Substitutions in a minibinder against a Phascolarctobacterium HEPN domain-containing protein

The starting design was a 66-residue minibinder that laid two helices and adjoining loops against a largely helical patch of a HEPN domain-containing protein from Phascolarctobacterium. All structures and effects on binding were computed, and none has been tested experimentally.

Target sequence: MNFGRYKRIGKMRYVKKGTEIADEYSVYATNDEKAADVLLKNGLYNESAYYYIQAMEKVVKTAISSKIDVTNTYYAAKLKAIGHSLDLAIDFFLELLVYGKDDVLSQQLEHQLKAVVFKNVRFSSLHNNIRYPIYSEKWGSYGFLEISREDCEELQHMLKVLKEYMKQIQVMI

Starting binder sequence: SFYLEFTDEQIEKIAKKVAKKVKKIKKKKGMSDEEAEELFMRLMSFILPPVSDERIRELAEKFLNQ

On the binder's second helix, Leu43, Phe46 and Ile47 covered a hydrophobic surface that included target Leu109, Tyr165, Ile169, Val171 and Met172. The first helix ran from target Val104 toward Val171, and the N-terminal loop lay along target Gln107, Gln108 and His111. Throughout, positions up to 66 are the binder's and higher numbers are the target's.

Round 1 combined Phe6→His, Lys21→Ile and Arg42→His. Phe6 had touched target Val104 and Gln108, Lys21 had rested on Met172, and Arg42 had hydrogen-bonded to Gln168. The set was predicted to be severely damaging. The binder could not be placed reliably, leaving the responsible substitution unknown.

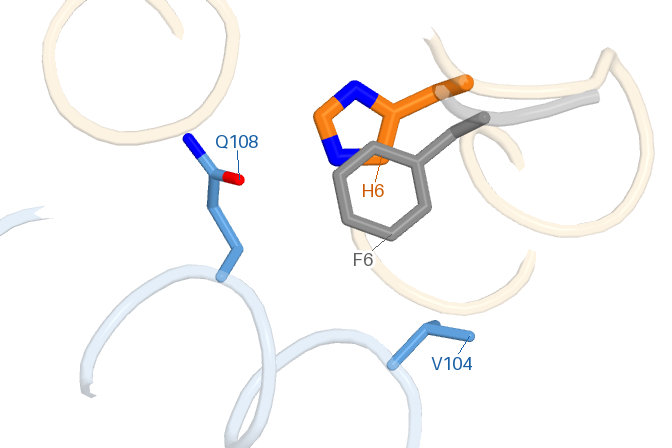
Phe6→His overlaid on the earlier pose near target Val104 and Gln108, with the old side chain gray, the new one orange and target residues blue. In every panel, a dashed line is a polar contact in that particular model; the discussion ignores those that don't recur across predictions.

Round 2 tested Leu43→Phe alone, where the second helix met target Val171 and Met172. The modelled interface deteriorated, and no dependable binding arrangement emerged. The rigid aromatic ring may have fitted poorly into a space suited to leucine.

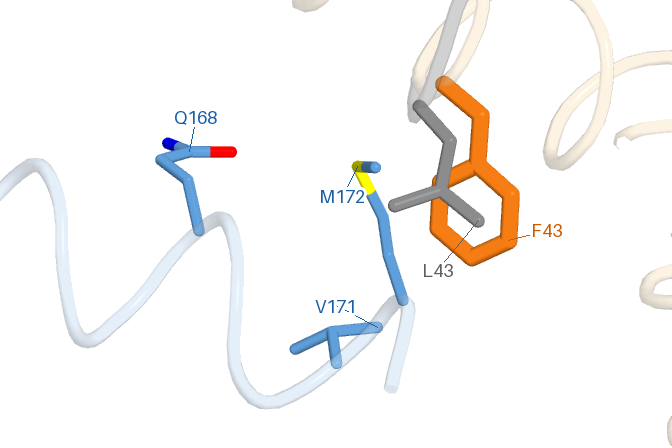
Leu43→Phe beside target Gln168, Val171 and Met172.

Round 3 introduced Tyr3→Phe, Lys21→Leu and Arg42→Phe. Tyr3 had only grazed target His111, while Lys21 contacted Met172 and Arg42 bonded to Gln168. The modelled interface deteriorated sharply, and the binder's position became uncertain. All three substitutions removed polar groups, but their effects could not be separated.

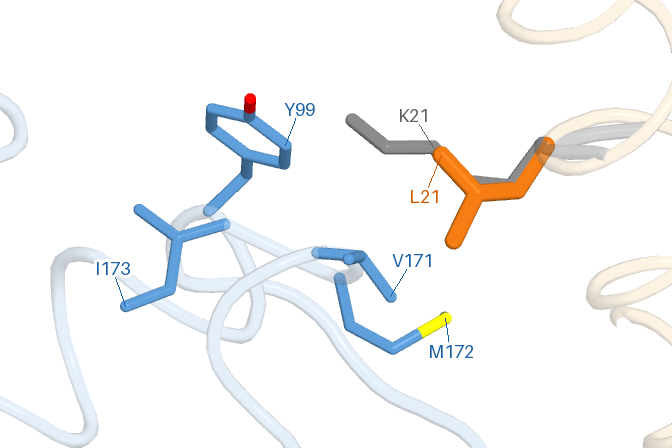
Lys21→Leu overlaid on the earlier pose near target Val171, Met172 and Ile173.

Round 4 altered the first helix with Gln10→Glu, Lys17→Gln and Lys21→Gln. Gln10 had touched target Val104, Lys17 had lain against Leu105 and formed a salt bridge with Asp103, and Lys21 had met Met172. The combination was predicted to be strongly advantageous and replaced the start as the working design.

Glu10 stayed on Val104. Gln17 gave up the salt bridge, contacted Lys101, Asp102 and Leu105, and hydrogen-bonded to the Asp102 backbone, while Gln21 kept Met172 and bonded to the Val171 backbone. Glutamine's neutral amide can pair with exposed backbone groups without burying a charge, which may explain the gain, although no substitution was isolated.

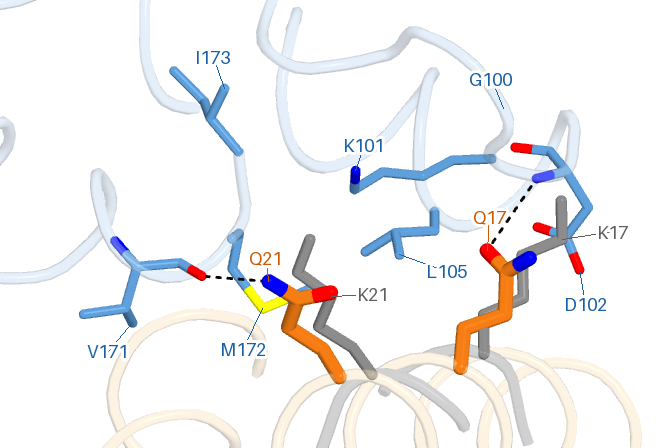
Lys17→Gln and Lys21→Gln with target Lys101, Asp102, Leu105, Val171 and Met172.

Round 5 made the loop substitutions Tyr3→Ile, Leu4→Lys and Leu48→Phe. Tyr3 had brushed target His111, Leu4 had covered Gln107 and His111, and Leu48 had touched Gln108. The result was predicted to be highly damaging. Ile3 now met Gln107 and His111, it and Ser1 formed new hydrogen bonds, and Phe48 retained Gln108, but Lys4 made no lasting contact. The added bonds may not have compensated for losing the leucine's packing.

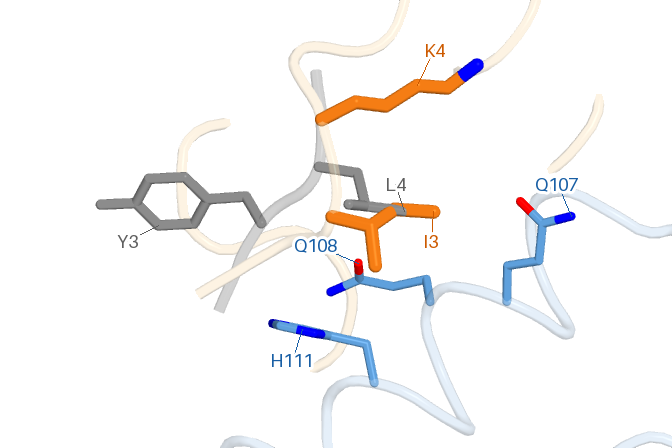
Tyr3→Ile and Leu4→Lys near target Gln107, Gln108 and His111, with the old binder overlaid on the new pose.

Round 6 brought Gln17→Arg, Ile25→Leu and Pro49→Met. Gln17 had bonded to the target's Asp102 backbone, Ile25 had sat on Val171, and Pro49 had skimmed Gln112. The modelled interface deteriorated greatly, with no trustworthy placement. Loss of the glutamine's bond was one possible cause.

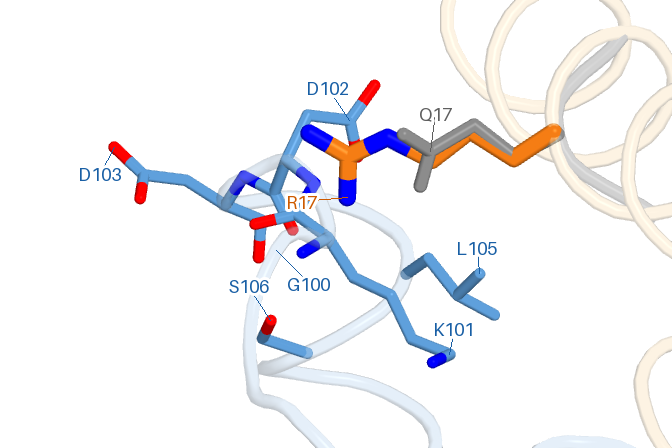
Gln17→Arg overlaid on the earlier pose near target Lys101, Asp102, Asp103 and Leu105.

Round 7 tested Phe6→Tyr in the N-terminal loop, where the ring lay against target Val104 and Gln108. The modelled interface improved, and Tyr6 entered the working design. Tyrosine preserved both contacts and added a hydrogen bond to Gln108. Its hydroxyl probably gave the target's amide a partner at little cost to ring packing.

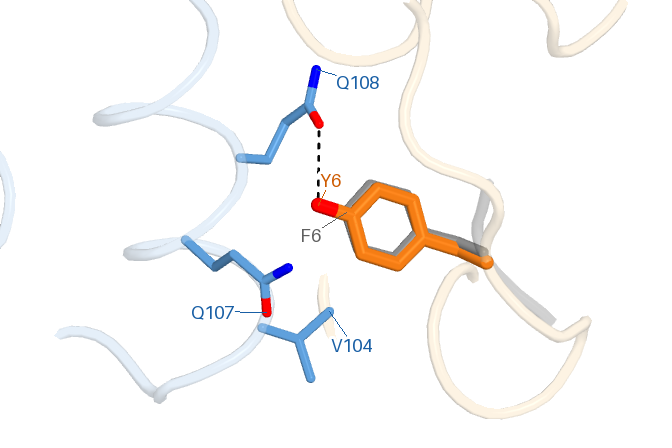
Phe6→Tyr with target Val104, Gln107 and Gln108.

Round 8 combined Ile14→Lys, Phe46→Ile and Ile47→Val. Ile14 had contacted target Val104 and Leu105; Phe46 had covered Tyr165, Gln168 and Ile169; and Ile47 had met Leu109, Ile169 and Met172. The set was predicted to be severely damaging and left the pose unresolved. Adding a charge beside nonpolar residues while shrinking two central side chains plausibly disrupted the hydrophobic core.

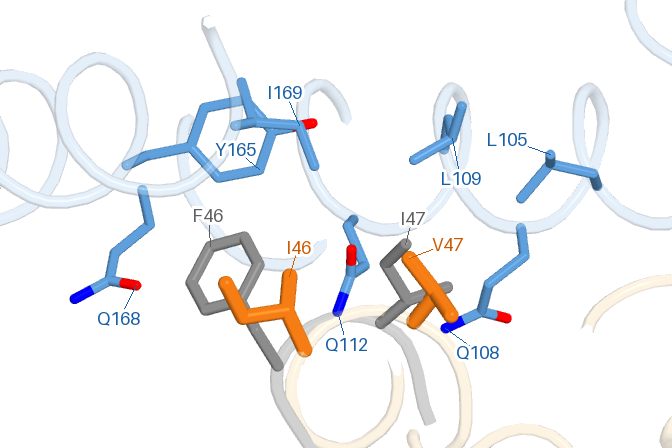
Phe46→Ile and Ile47→Val overlaid on the earlier pose near target Leu109, Gln112, Tyr165 and Ile169.

Round 9 introduced Leu4→Tyr, Ile25→Leu and Leu43→Pro. Leu4 had lain on target Gln107 and His111, Ile25 on Val171, and Leu43 on Val171 and Met172. The modelled interface deteriorated steeply, and no reliable complex was found. Proline lacks the backbone hydrogen that helices depend on and may have distorted the second helix.

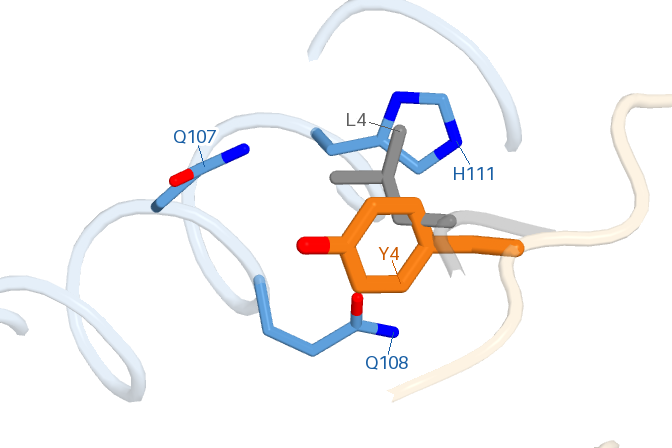
Leu4→Tyr overlaid on the earlier pose near target Gln107, Gln108 and His111.

Round 10 tested Gln17→Ile, replacing the residue that touched target Lys101, Asp102 and Leu105. This alone was predicted to be highly damaging. Isoleucine still reached Asp102 and Leu105 but lost the Lys101 contact and the bond to the Asp102 backbone. This suggested that nonpolar packing could not replace the amide's hold on the target loop.

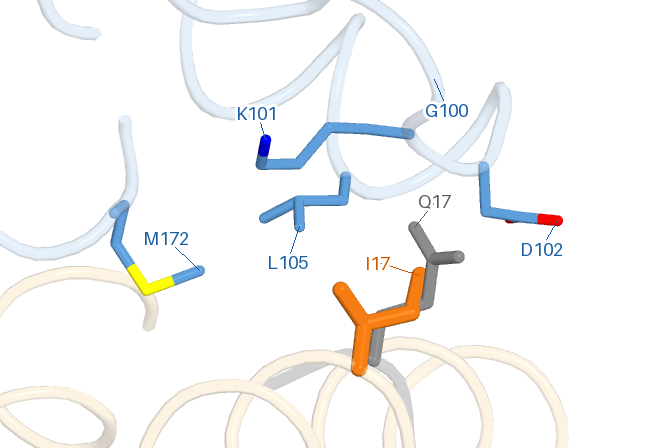
Gln17→Ile with target Lys101, Asp102 and Leu105.

Round 11 made Leu4→Phe, Ile25→Leu and Phe46→Val. Leu4 had contacted target Gln107 and His111, Ile25 had met Val171, and Phe46 had spanned Tyr165, Gln168 and Ile169. The modelled interface deteriorated severely, leaving the binder's placement in doubt. As in round 8, a smaller, branched residue at position 46 may have left the ring's space unfilled, though other changes accompanied it.

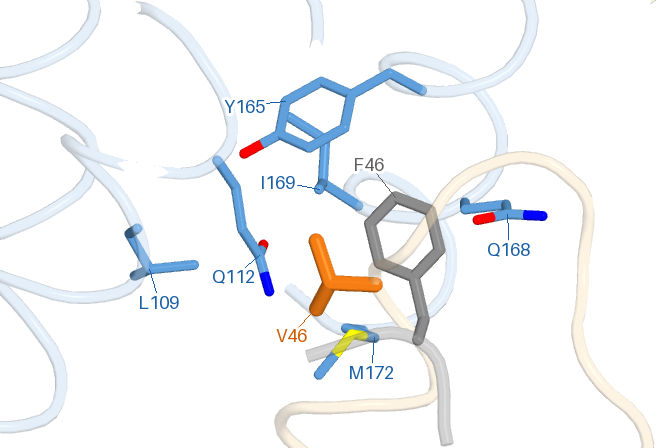
Phe46→Val with target Tyr165, Gln168 and Ile169.

Round 12 combined Ser1→Gln, Lys13→Glu and Val18→Pro. Ser1 had lacked a stable target contact, Lys13 had touched Val104, and Val18 had just reached Met172. The set was predicted to be strongly damaging and yielded no credible pose. Proline could have disrupted the first helix, and Glu13 could have been repelled by target Asp102 and Asp103.

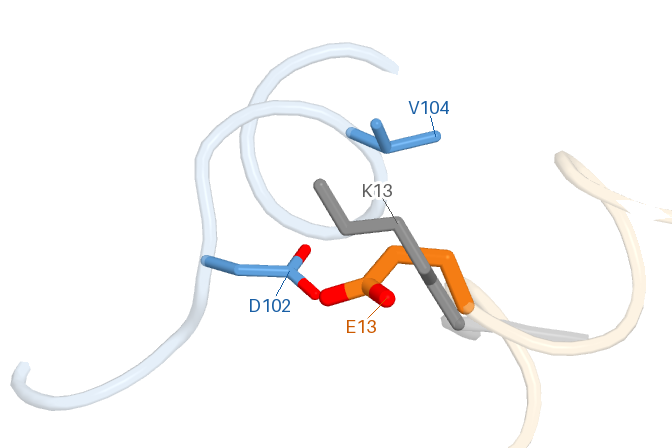
Lys13→Glu overlaid on the earlier pose near target Asp102 and Val104.

Round 13 paired the reversions Tyr6→Phe and Glu10→Gln with Glu54→Ala. Tyr6 and Glu10 had touched target Val104, Tyr6 also bonding to Gln108, while Glu54 in the third helix had no persistent target contact. The modelled interface deteriorated. Packing at positions 6 and 10 remained, but the Gln108 bond disappeared, as did one between the binder's Phe2 backbone and target His111. Given round 7, losing the hydroxyl probably contributed.

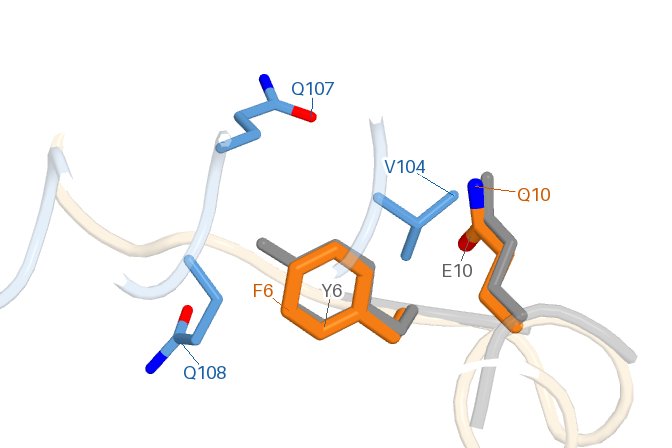
Tyr6→Phe and Glu10→Gln with target Val104, Gln107 and Gln108.

Round 14 introduced Leu4→His, Gln17→Arg and Ile25→Trp, at positions that had respectively engaged target Gln107 and His111, the loop around Asp102, and Val171. The combination was predicted to be severely damaging. Without a dependable pose, contacts could not explain this, although round 10 made the loss of Gln17 a plausible contributor.

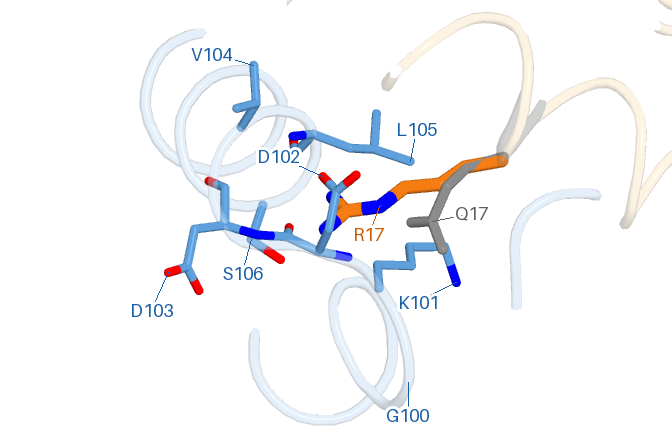
Gln17→Arg overlaid on the earlier pose near target Asp102, Asp103, Val104 and Leu105.

Round 15 brought Ile25→Ala, Leu39→Pro and Leu48→Trp. Ile25 had rested on target Val171, Leu39 had grazed it, and Leu48 had contacted Gln108. The modelled interface deteriorated greatly, and the binding arrangement was uncertain. A proline in the second helix, reduced packing on Val171 or the tryptophan's bulk could each have been responsible.

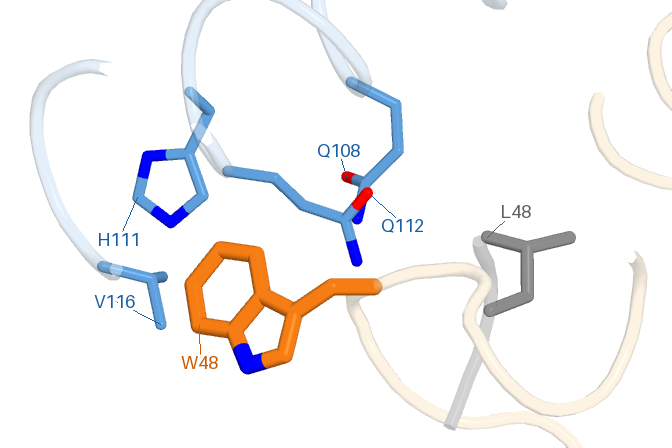
Leu48→Trp overlaid on the earlier pose near target Gln108, His111, Gln112 and Val116.

Round 16 combined Tyr3→Glu, Lys13→Arg and Ile25→Val. Tyr3 by then had no consistent target contact, while Lys13 touched Val104 and Ile25 touched Val171. The set was predicted to be advantageous, and all three joined the working design. Glu3 hydrogen-bonded to Gln108, and Arg13 kept Val104 while forming salt bridges with Asp102 and Asp103. Val25 retained Val171, against which binder Leu39 now also settled. Arginine's broad charged group likely suited the adjacent aspartates, but the gain could not be assigned to it alone.

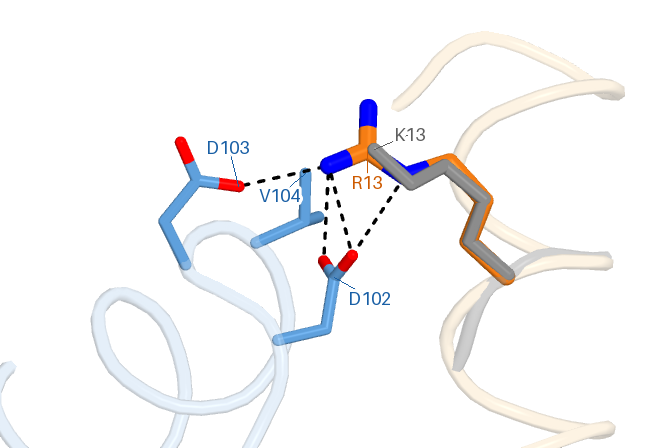
Lys13→Arg with target Asp102, Asp103 and Val104.

Round 17 tested Ile14→Phe, where the first helix met target Val104 and Leu105. The modelled interface deteriorated sharply. Phe14 contacted Leu105 and Gln108, both it and Arg13 lost Val104, and the Phe2 backbone bond to target His111 disappeared. The larger ring probably displaced its neighbours.

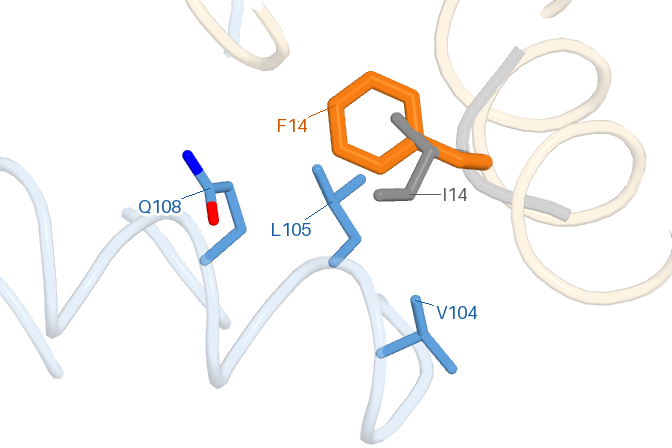
Ile14→Phe with target Val104, Leu105 and Gln108.

The best design overall came from round 16, with a confidently modelled interface greatly improved over the start. It carried Tyr3→Glu, Phe6→Tyr, Gln10→Glu, Lys13→Arg, Lys17→Gln, Lys21→Gln and Ile25→Val.

Final binder sequence: SFELEYTDEEIERIAKQVAKQVKKVKKKKGMSDEEAEELFMRLMSFILPPVSDERIRELAEKFLNQ

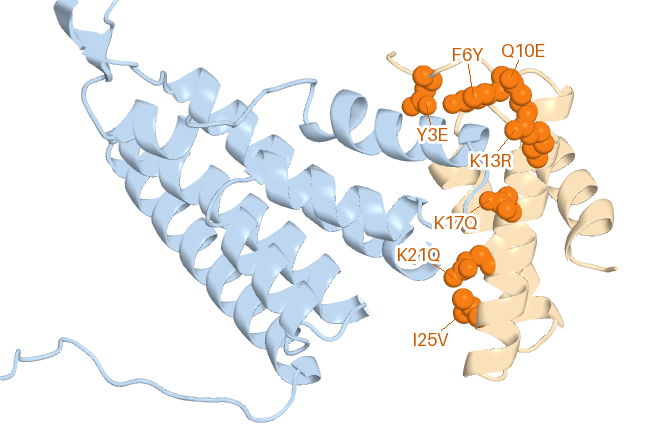
The final complex, with the target pale blue, the binder pale orange and side chains that differ from the start as orange spheres.

For this target, the predictions favored a closely fitted hydrophobic core: aliphatic Ile14 on target Val104 and Leu105, Leu43 on Val171 and Met172, and aromatic Phe46 with Ile47 around Ile169, flanked by Leu4, Val25 and Leu48. Around it they favored specific polar partners, most clearly Tyr6 for target Gln108 and Gln17 for the Asp102 backbone. Arg13 at the acidic Asp102 and Asp103, Gln21 at the Val171 backbone and Glu3 at Gln108 were supported only in combinations. The predictions disfavored phenylalanine at positions 14 and 43 and isoleucine at 17. Less directly, they argued against prolines within the binding helices, smaller side chains at 46 and replacement of Leu4.